A histidine, the kind of residue Hpt domains use to relay phosphoryl groups, marks this helical site on an Hpt domain-containing protein from Pseudomonadaceae. The binder is a 76-residue miniprotein. Every structure and outcome here is computed, with nothing measured in a lab.

Target: MSDALPDLDDDVLAALRELMQDDYPLLVDTFTRDAELRLRQLQSHLQDSDWRALRYSAHSFKGSCGNMGALALQELCLQVEVAADSADEATVRALLSQMHTDFQRVADRLRCA

Starting binder: MSFKEKVEKAALLLIVFIRASYIDDNEVDFLIDELKKSKDEDDLDKVFEKIEKLLDQHDYFSESVKEFFKKIMKRQ

Folding the sequences together gives this model.
């Protein structure tokens, strides 16, 4: 039924632009720098096999992605949470690789928007 | 930046970057309510001090989130 979630929910983005006005570039910069850190943390927790920290980091990033309208990234974070609960290293590794790809596309759109 | 804009942007920071963290949702919701009830700059300054303390108490907040808040708090 649901084929693919969009990289960005246009209605959420429009609301964020209206709210932030001249500060919208600051919001984008804040989110993208925060997301880069969170992606590095997820990779580090995977390397350490720290499944609890991995799950918590994915949960936190999921919330941030959802509030910014990054729906595909939000879904990937949920899948990381589920895979971490079963200590499924191969699945987490694949999901993090996909998240890196999707994030670059999202960041480019946010900066050009 | 107007008083109303400061309130709205601070609430956005709490919702987007802090609520989804390891912080108790009730603590964040309380701060959002205090922001919405703020009537003047003195009220707002008190709430901003509480938010700043929250950000400083926890190591897991990124520098970008702290910088975002500082720019809102210090904007005239």
């Amino acid at each position: 039924m649901s084929d693919a979630l969009p990289d960005l929910d246009d209605d959420v983005l429009a609301a964020l632009r209206e709210l932030m006005q001249d500060d919208y570039p600051l919001l984008v910069d804040t989110f993208t720098r925060d997301a880069e850190l969170r992606l590095r943390q997820l990779q580090s927790h995977l390397q350490d096999s720290d499944w609890r920290a991995l799950r918590y980091s994915a949960h936190s990033f999921k919330g941030s992605c959802g509030n910014m309208g990054a729906l595909a990234l939000q879904e990937l974070c949920l899948q990381v949470e589920v895979a971490a609960d079963s200590a499924d290293e191969a699945t987490v590794r694949a999901l993090l690789s996909q998240m890196h790809t999707d994030f670059q596309r999202v960041a480019d759109r946010l900066r050009c928007a | 930046m107007s008083f109303k804009e400061k309130v709205e942007k601070a609430a956005l920071l709490l919702i987007v970057f802090i609520r989804a963290s390891y912080i108790d949702d009730n603590e964040v919701d309380f701060l959002i309510d205090e922001l919405k009830k703020s009537k003047d700059e003195d009220d707002l300054d008190k709430v901003f001090e509480k938010i700043e303390k929250l950000l400083d108490q926890h190591d897991y907040f990124s520098e970008s989130v702290k910088e975002f808040f500082k720019k809102i708090m210090k904007r005239q």

Each variant mutates the binder and is compared with the current lead, the best design so far.

## Variant 1: Phe17→Asn

Is Phe17→Asn an improvement on the starting binder?

Result: No, it is a predicted step backward. In helix 1, Phe17 rests against the target's Leu27, Thr30 and Phe31. With Asn, no reliable pose emerges, suggesting that a small polar group cannot replace the ring on this greasy patch.

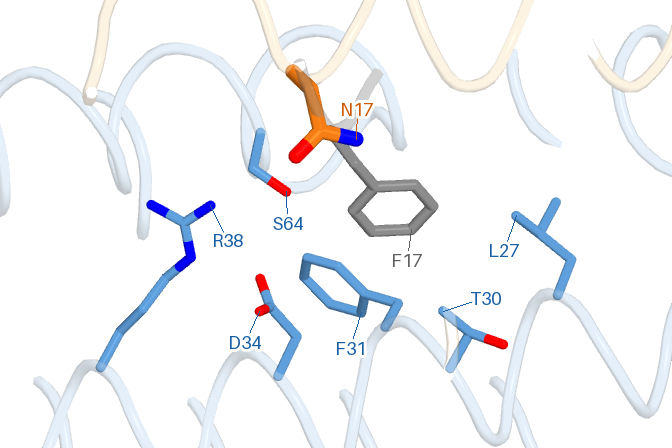
Phe17→Asn overlaid on the earlier pose near the target's Leu27, Thr30 and Phe31, with the old side chain gray, the new orange and target residues blue. Here and below, any dashes link polar atoms that lie close in one sampled model; some don't hold up in repeat predictions, and the text doesn't count them.

## Variant 2: Val16→Ile, Ser64→Ala

Is this pair favourable for binding?

Result: Yes, it is predicted to be, and becomes the current lead. Ile16 in helix 1 keeps valine's contacts with the target's Asn67 and Met68 and adds Leu27. Ala64 in helix 4 gives up a hydrogen bond to the backbone of target Thr30 but stays against Thr30 and Arg33. Extra nonpolar contact may help, though neither mutation is tested alone.

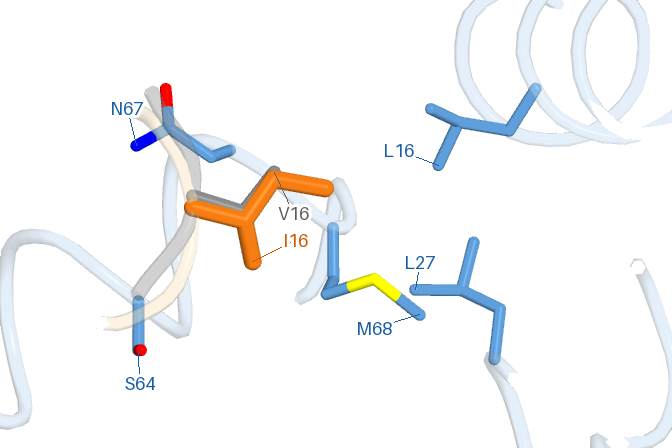
Val16→Ile beside the target's Leu27, Asn67 and Met68.

## Variant 3: Tyr22→Glu

Would a colleague be right to expect poorer binding from Tyr22→Glu?

Result: No, predicted binding is comparable, and the lead stands. Loop residue Tyr22 has no consistent target contact in this lead, and Glu only grazes the target's Tyr56, so there seems little to lose.

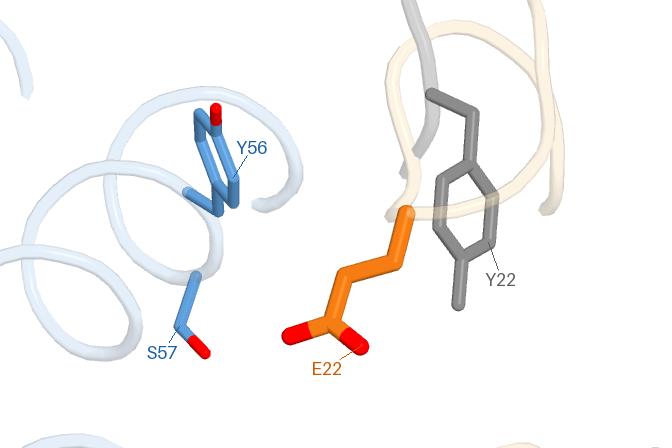
Tyr22→Glu near the target's Tyr56 and Ser57, with the old binder overlaid on the new pose.

## Variant 4: Phe17→Arg, Ala20→Phe

Is this variant going to bind worse?

Result: Yes, far worse in the prediction, with no dependable pose. Arg puts a charge where Phe17 meets the target's Leu27, Thr30, Phe31 and Asp34. Loop residue Ala20 only brushes the target's His59 and Ser60, and a ring may not fit there. Either mutation could be responsible.

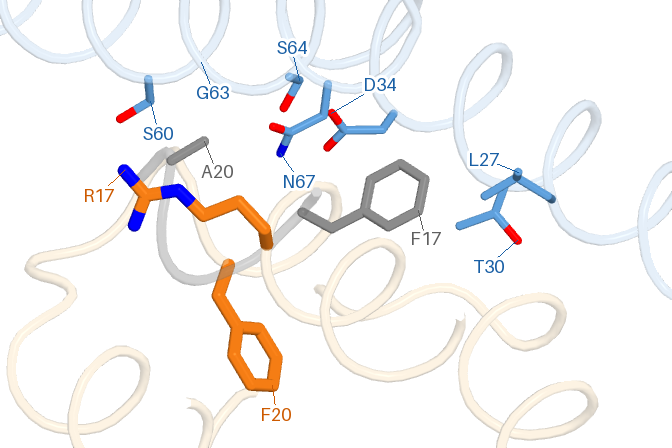
Phe17→Arg and Ala20→Phe with the target's Leu27, Thr30, Ser60 and Gly63.

## Variant 5: Leu12→Phe, Ile23→Lys

Do these mutations disrupt association?

Result: Yes, modelled association weakens. Phe12 in helix 1 meets the same target residues as leucine: Leu16, Leu19 and Met20. In the loop, Lys23 reaches the target's Tyr56, where Ile had no stable contact. However, binder Lys9 loses its hydrogen bond to the backbone of target Met20, perhaps because the bulkier ring shifts the helix.

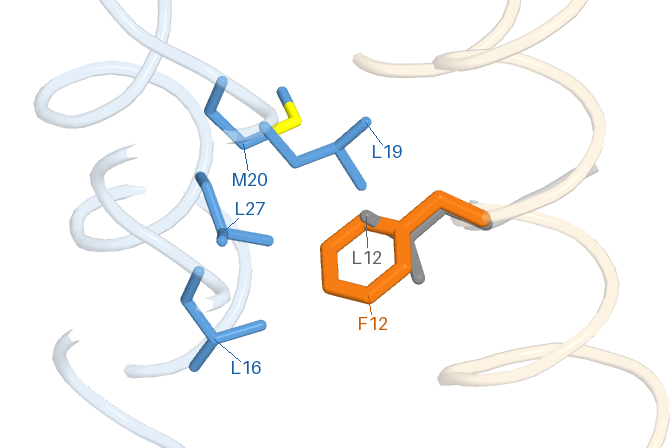
Leu12→Phe among the target's Leu16, Leu19 and Met20.

## Variant 6: Phe68→Leu

Should we worry that Phe68→Leu will wreck binding?

Result: No, it is predicted to enhance binding and becomes the current lead. In helix 4, Phe68 touches the target's Met20, Leu26, Leu27 and Thr30, while Leu keeps only Leu26 and Thr30. Elsewhere, binder Tyr60 gains contact with target Ser60, and binder Ile72 with target Asp23. The smaller side chain may let the binder settle more comfortably.

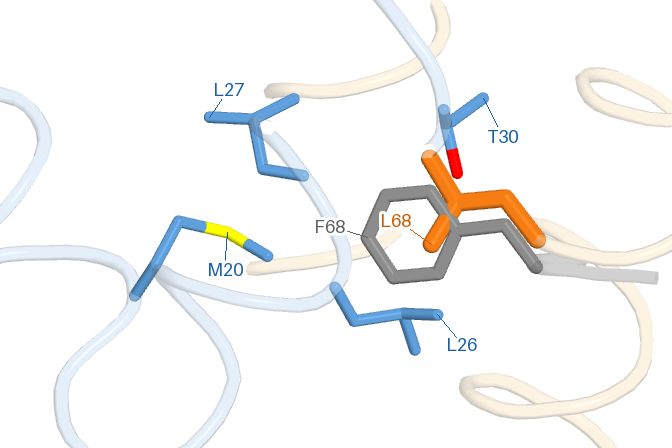
Phe68→Leu beside the target's Met20, Leu26, Leu27 and Thr30.

## Variant 7: Ile16→Asn, Tyr22→Leu

Does this pair improve on the current lead?

Result: No, it is a large predicted step backward. Asn16 keeps the target's Asn67 but loses Leu27, Met68 and a backbone hydrogen bond. Tyr22 now lies against the target's Tyr56 and His59, whereas Leu merely skims Tyr56. New target contacts from binder Ser21 and Ile23 do not compensate. Lost hydrophobic contact at position 16 is a plausible cause, though not isolated.

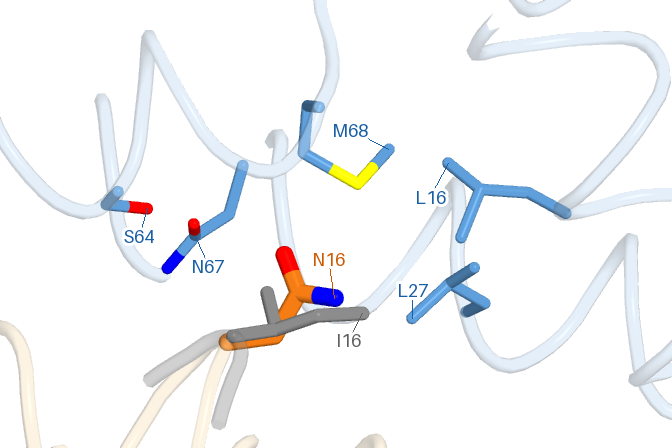
Ile16→Asn beside the target's Leu27, Asn67 and Met68.

## Variant 8: Leu13→Asn, Leu68→Ile

Are these favourable changes?

Result: No, they are computed to be strongly unfavourable, leaving no trustworthy pose. Leu13 in helix 1 lightly touches the target's Met20 and Leu27, and Leu68 sits against Leu26 and Thr30. Asn brings polarity to a nonpolar area, and Ile branches closer to the helix backbone. Either could upset the fit.

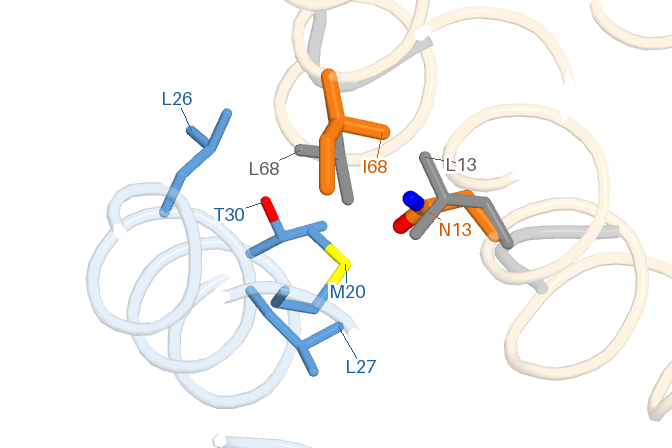
Leu13→Asn and Leu68→Ile near the target's Met20, Leu26, Leu27 and Thr30.

## Variant 9: Tyr60→Asn, Lys71→Met

Is a colleague right to suspect that this variant binds more poorly?

Result: No, modelled binding is similar, and the lead is unchanged. Loop residue Asn60 loses tyrosine's packing against the target's Arg38 and Ser60 but keeps the backbone hydrogen bond to Arg38. Met71 in helix 4 touches target Leu26, as Lys did. Neither the ring nor the charge appears essential.

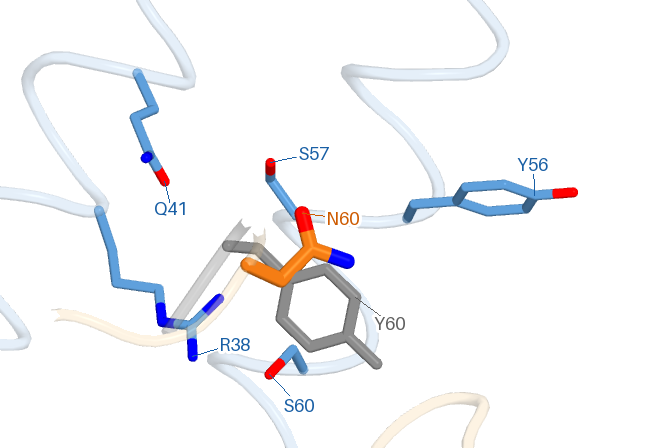
Tyr60→Asn near the target's Arg38, Gln41 and Ser60.

## Variant 10: Tyr22→Met, Ala64→Ile

Will this variant bind worse?

Result: Yes, it is expected to bind much worse. Met22 loses the target's Tyr56 and His59, while Ile64 adds Thr30 to alanine's contact with Arg33. Binder Ser21 gains a hydrogen bond to target Ser60, but binder Tyr60 leaves that serine, and binder Ser62 and Val65 no longer press against target Asp34. Ile may wedge the helices apart, though Met could contribute to the drop.

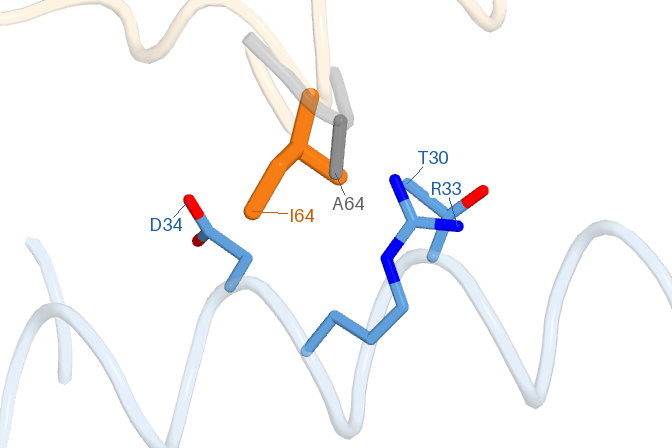
Ala64→Ile facing the target's Thr30, Arg33 and Asp34.

## Variant 11: Ala20→Pro, Ser62→Ala

Does this pair disrupt association?

Result: No, it promotes association in the prediction and becomes the current lead. Pro20 adds the target's Ser64 to alanine's contact with Gly63, and may stiffen its loop. In the other contacting loop, Ala62 hydrogen-bonds to target Asp34 through its backbone, replacing serine's bond, and reaches Leu37. Binder Phe17 also gains Asp34. The pair prevails despite losing binder Glu67's salt bridge to target Arg33 and binder Tyr60's contact with target Ser60.

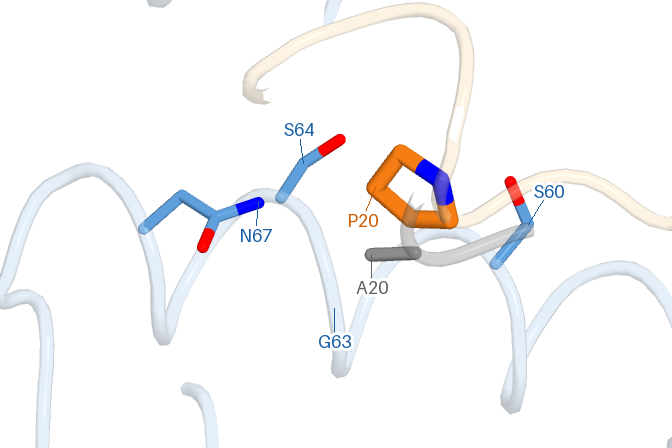
Ala20→Pro beside the target's Ser60, Gly63 and Ser64.

## Variant 12: Lys9→Arg, Phe17→Tyr

Is there reason to fear for binding here?

Result: Yes, binding is predicted to worsen sharply. Arg9 in helix 1 keeps the salt bridge to target Asp23, but its hydrogen bond moves from the backbone of Met20 to that of Leu19. Tyr17 loses target Asp34 and hydrogen-bonds to the backbone of Leu27 and Phe31. Burying a hydroxyl may be costly, but these modest contact changes hardly explain so large a fall.

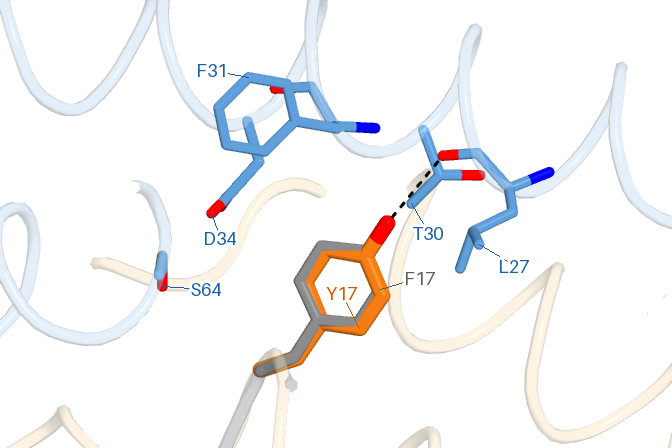
Phe17→Tyr beside the target's Leu27, Thr30, Phe31 and Asp34.

## Variant 13: Pro20→Gly, Tyr60→Asp

Is this variant an improvement?

Result: No, it is a computed setback. Gly20 gives up the target's Gly63 and Ser64, only grazing His59 and Ser60. Asp60 forms a backbone hydrogen bond to target Gln41, which Tyr only brushed, while binder Lys71 loses target Leu26. A floppier loop at position 20 is one possible cause.

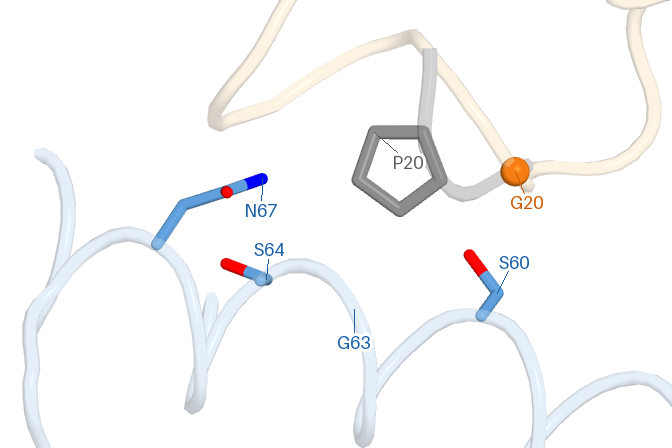
Pro20→Gly near the target's Ser60, Gly63 and Ser64.

## Variant 14: Phe17→Asp, Pro20→Asn

Would this pair favour binding?

Result: No, it is predicted to be very unfavourable, and no convincing pose forms. Phe17's contacts with the target's Leu27, Thr30, Phe31 and Asp34 are at stake, as are Pro20's with Gly63 and Ser64. Both replacements are polar, and Asp17 could also repel target Asp34.

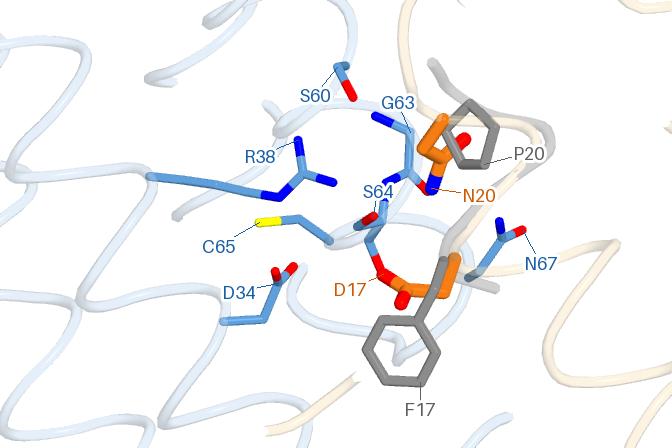
Phe17→Asp and Pro20→Asn overlaid on the earlier pose near the target's Asp34, Gly63 and Ser64.

## Variant 15: Glu67→Tyr

A colleague thinks Glu67→Tyr weakens binding; is that so?

Result: No, predicted binding is about equal, and the lead stays. In helix 4, Glu67 by now only brushes the target's Arg33, and Tyr leans on Leu26 instead. The position seems peripheral.

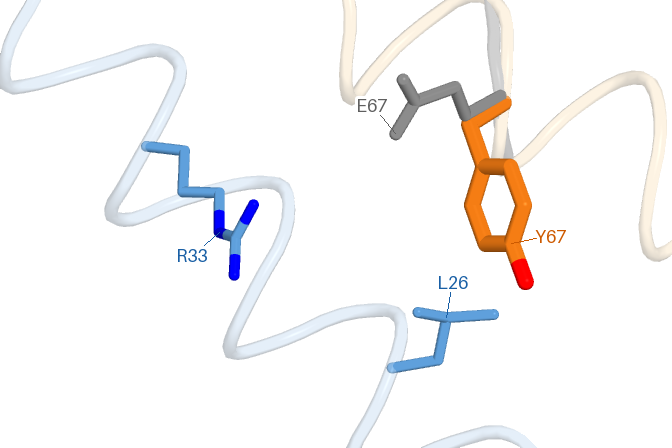
Glu67→Tyr near the target's Leu26 and Arg33.

## Variant 16: Tyr60→Glu

Is Tyr60→Glu going to bind worse?

Result: No, it is predicted to bind better and becomes the current lead. Both side chains lightly touch the target's Asp34, Leu37 and Gln41, and Glu also grazes Arg38. Charge attraction may help, but no salt bridge appears, and Asp here was part of a losing pair. The contacts leave the gain largely unexplained.

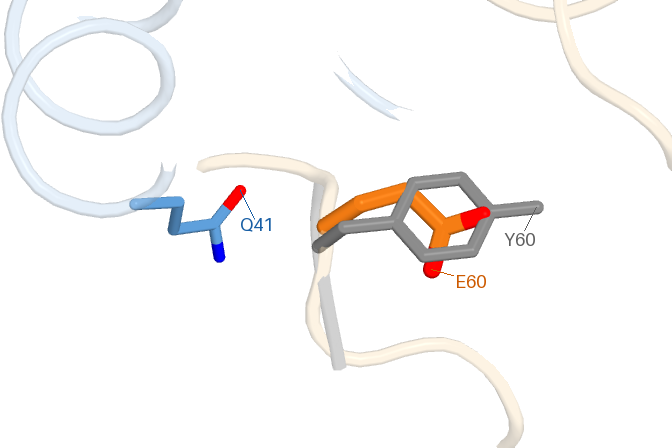
Tyr60→Glu near the target's Gln41.

## What the target wants

The best design carries Val16→Ile, Ala20→Pro, Tyr60→Glu, Ser62→Ala, Ser64→Ala and Phe68→Leu. It is predicted to bind far better than the start, with a confidently modelled interface.

Final binder: MSFKEKVEKAALLLIIFIRPSYIDDNEVDFLIDELKKSKDEDDLDKVFEKIEKLLDQHDEFAEAVKELFKKIMKRQ

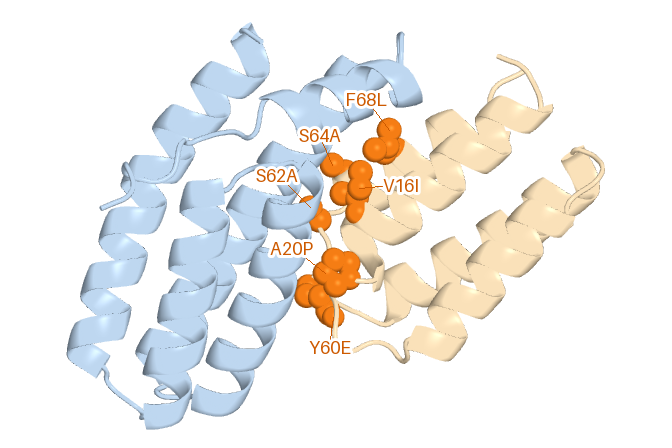
The final complex, with the target pale blue, the binder pale orange and side chains that differ from the start as orange spheres.

The predictions favor a hydrophobic centre: binder Phe17 against the target's Leu27, Thr30 and Phe31, Ile16 against Leu27 and Met68, Leu12 against Leu16, Leu19 and Met20, and Leu68 against Leu26 and Thr30. They favor compact side chains around it, with binder Pro20 over target Gly63, and Ala62 and Ala64 along the helix bearing target Arg33 and Asp34. At the rim, binder Lys9 and Arg75 pair with target Asp23, and Glu is preferred to Tyr at binder position 60. Binder positions 67 and 71 appear tolerant.

The predictions argue against replacing binder Phe17, since every variant that does so loses ground. With less certainty, because these mutations come in pairs, they discourage polar residues at binder positions 13 and 16, extra bulk at 12 and 64, and Gly, Asn or Phe at 20.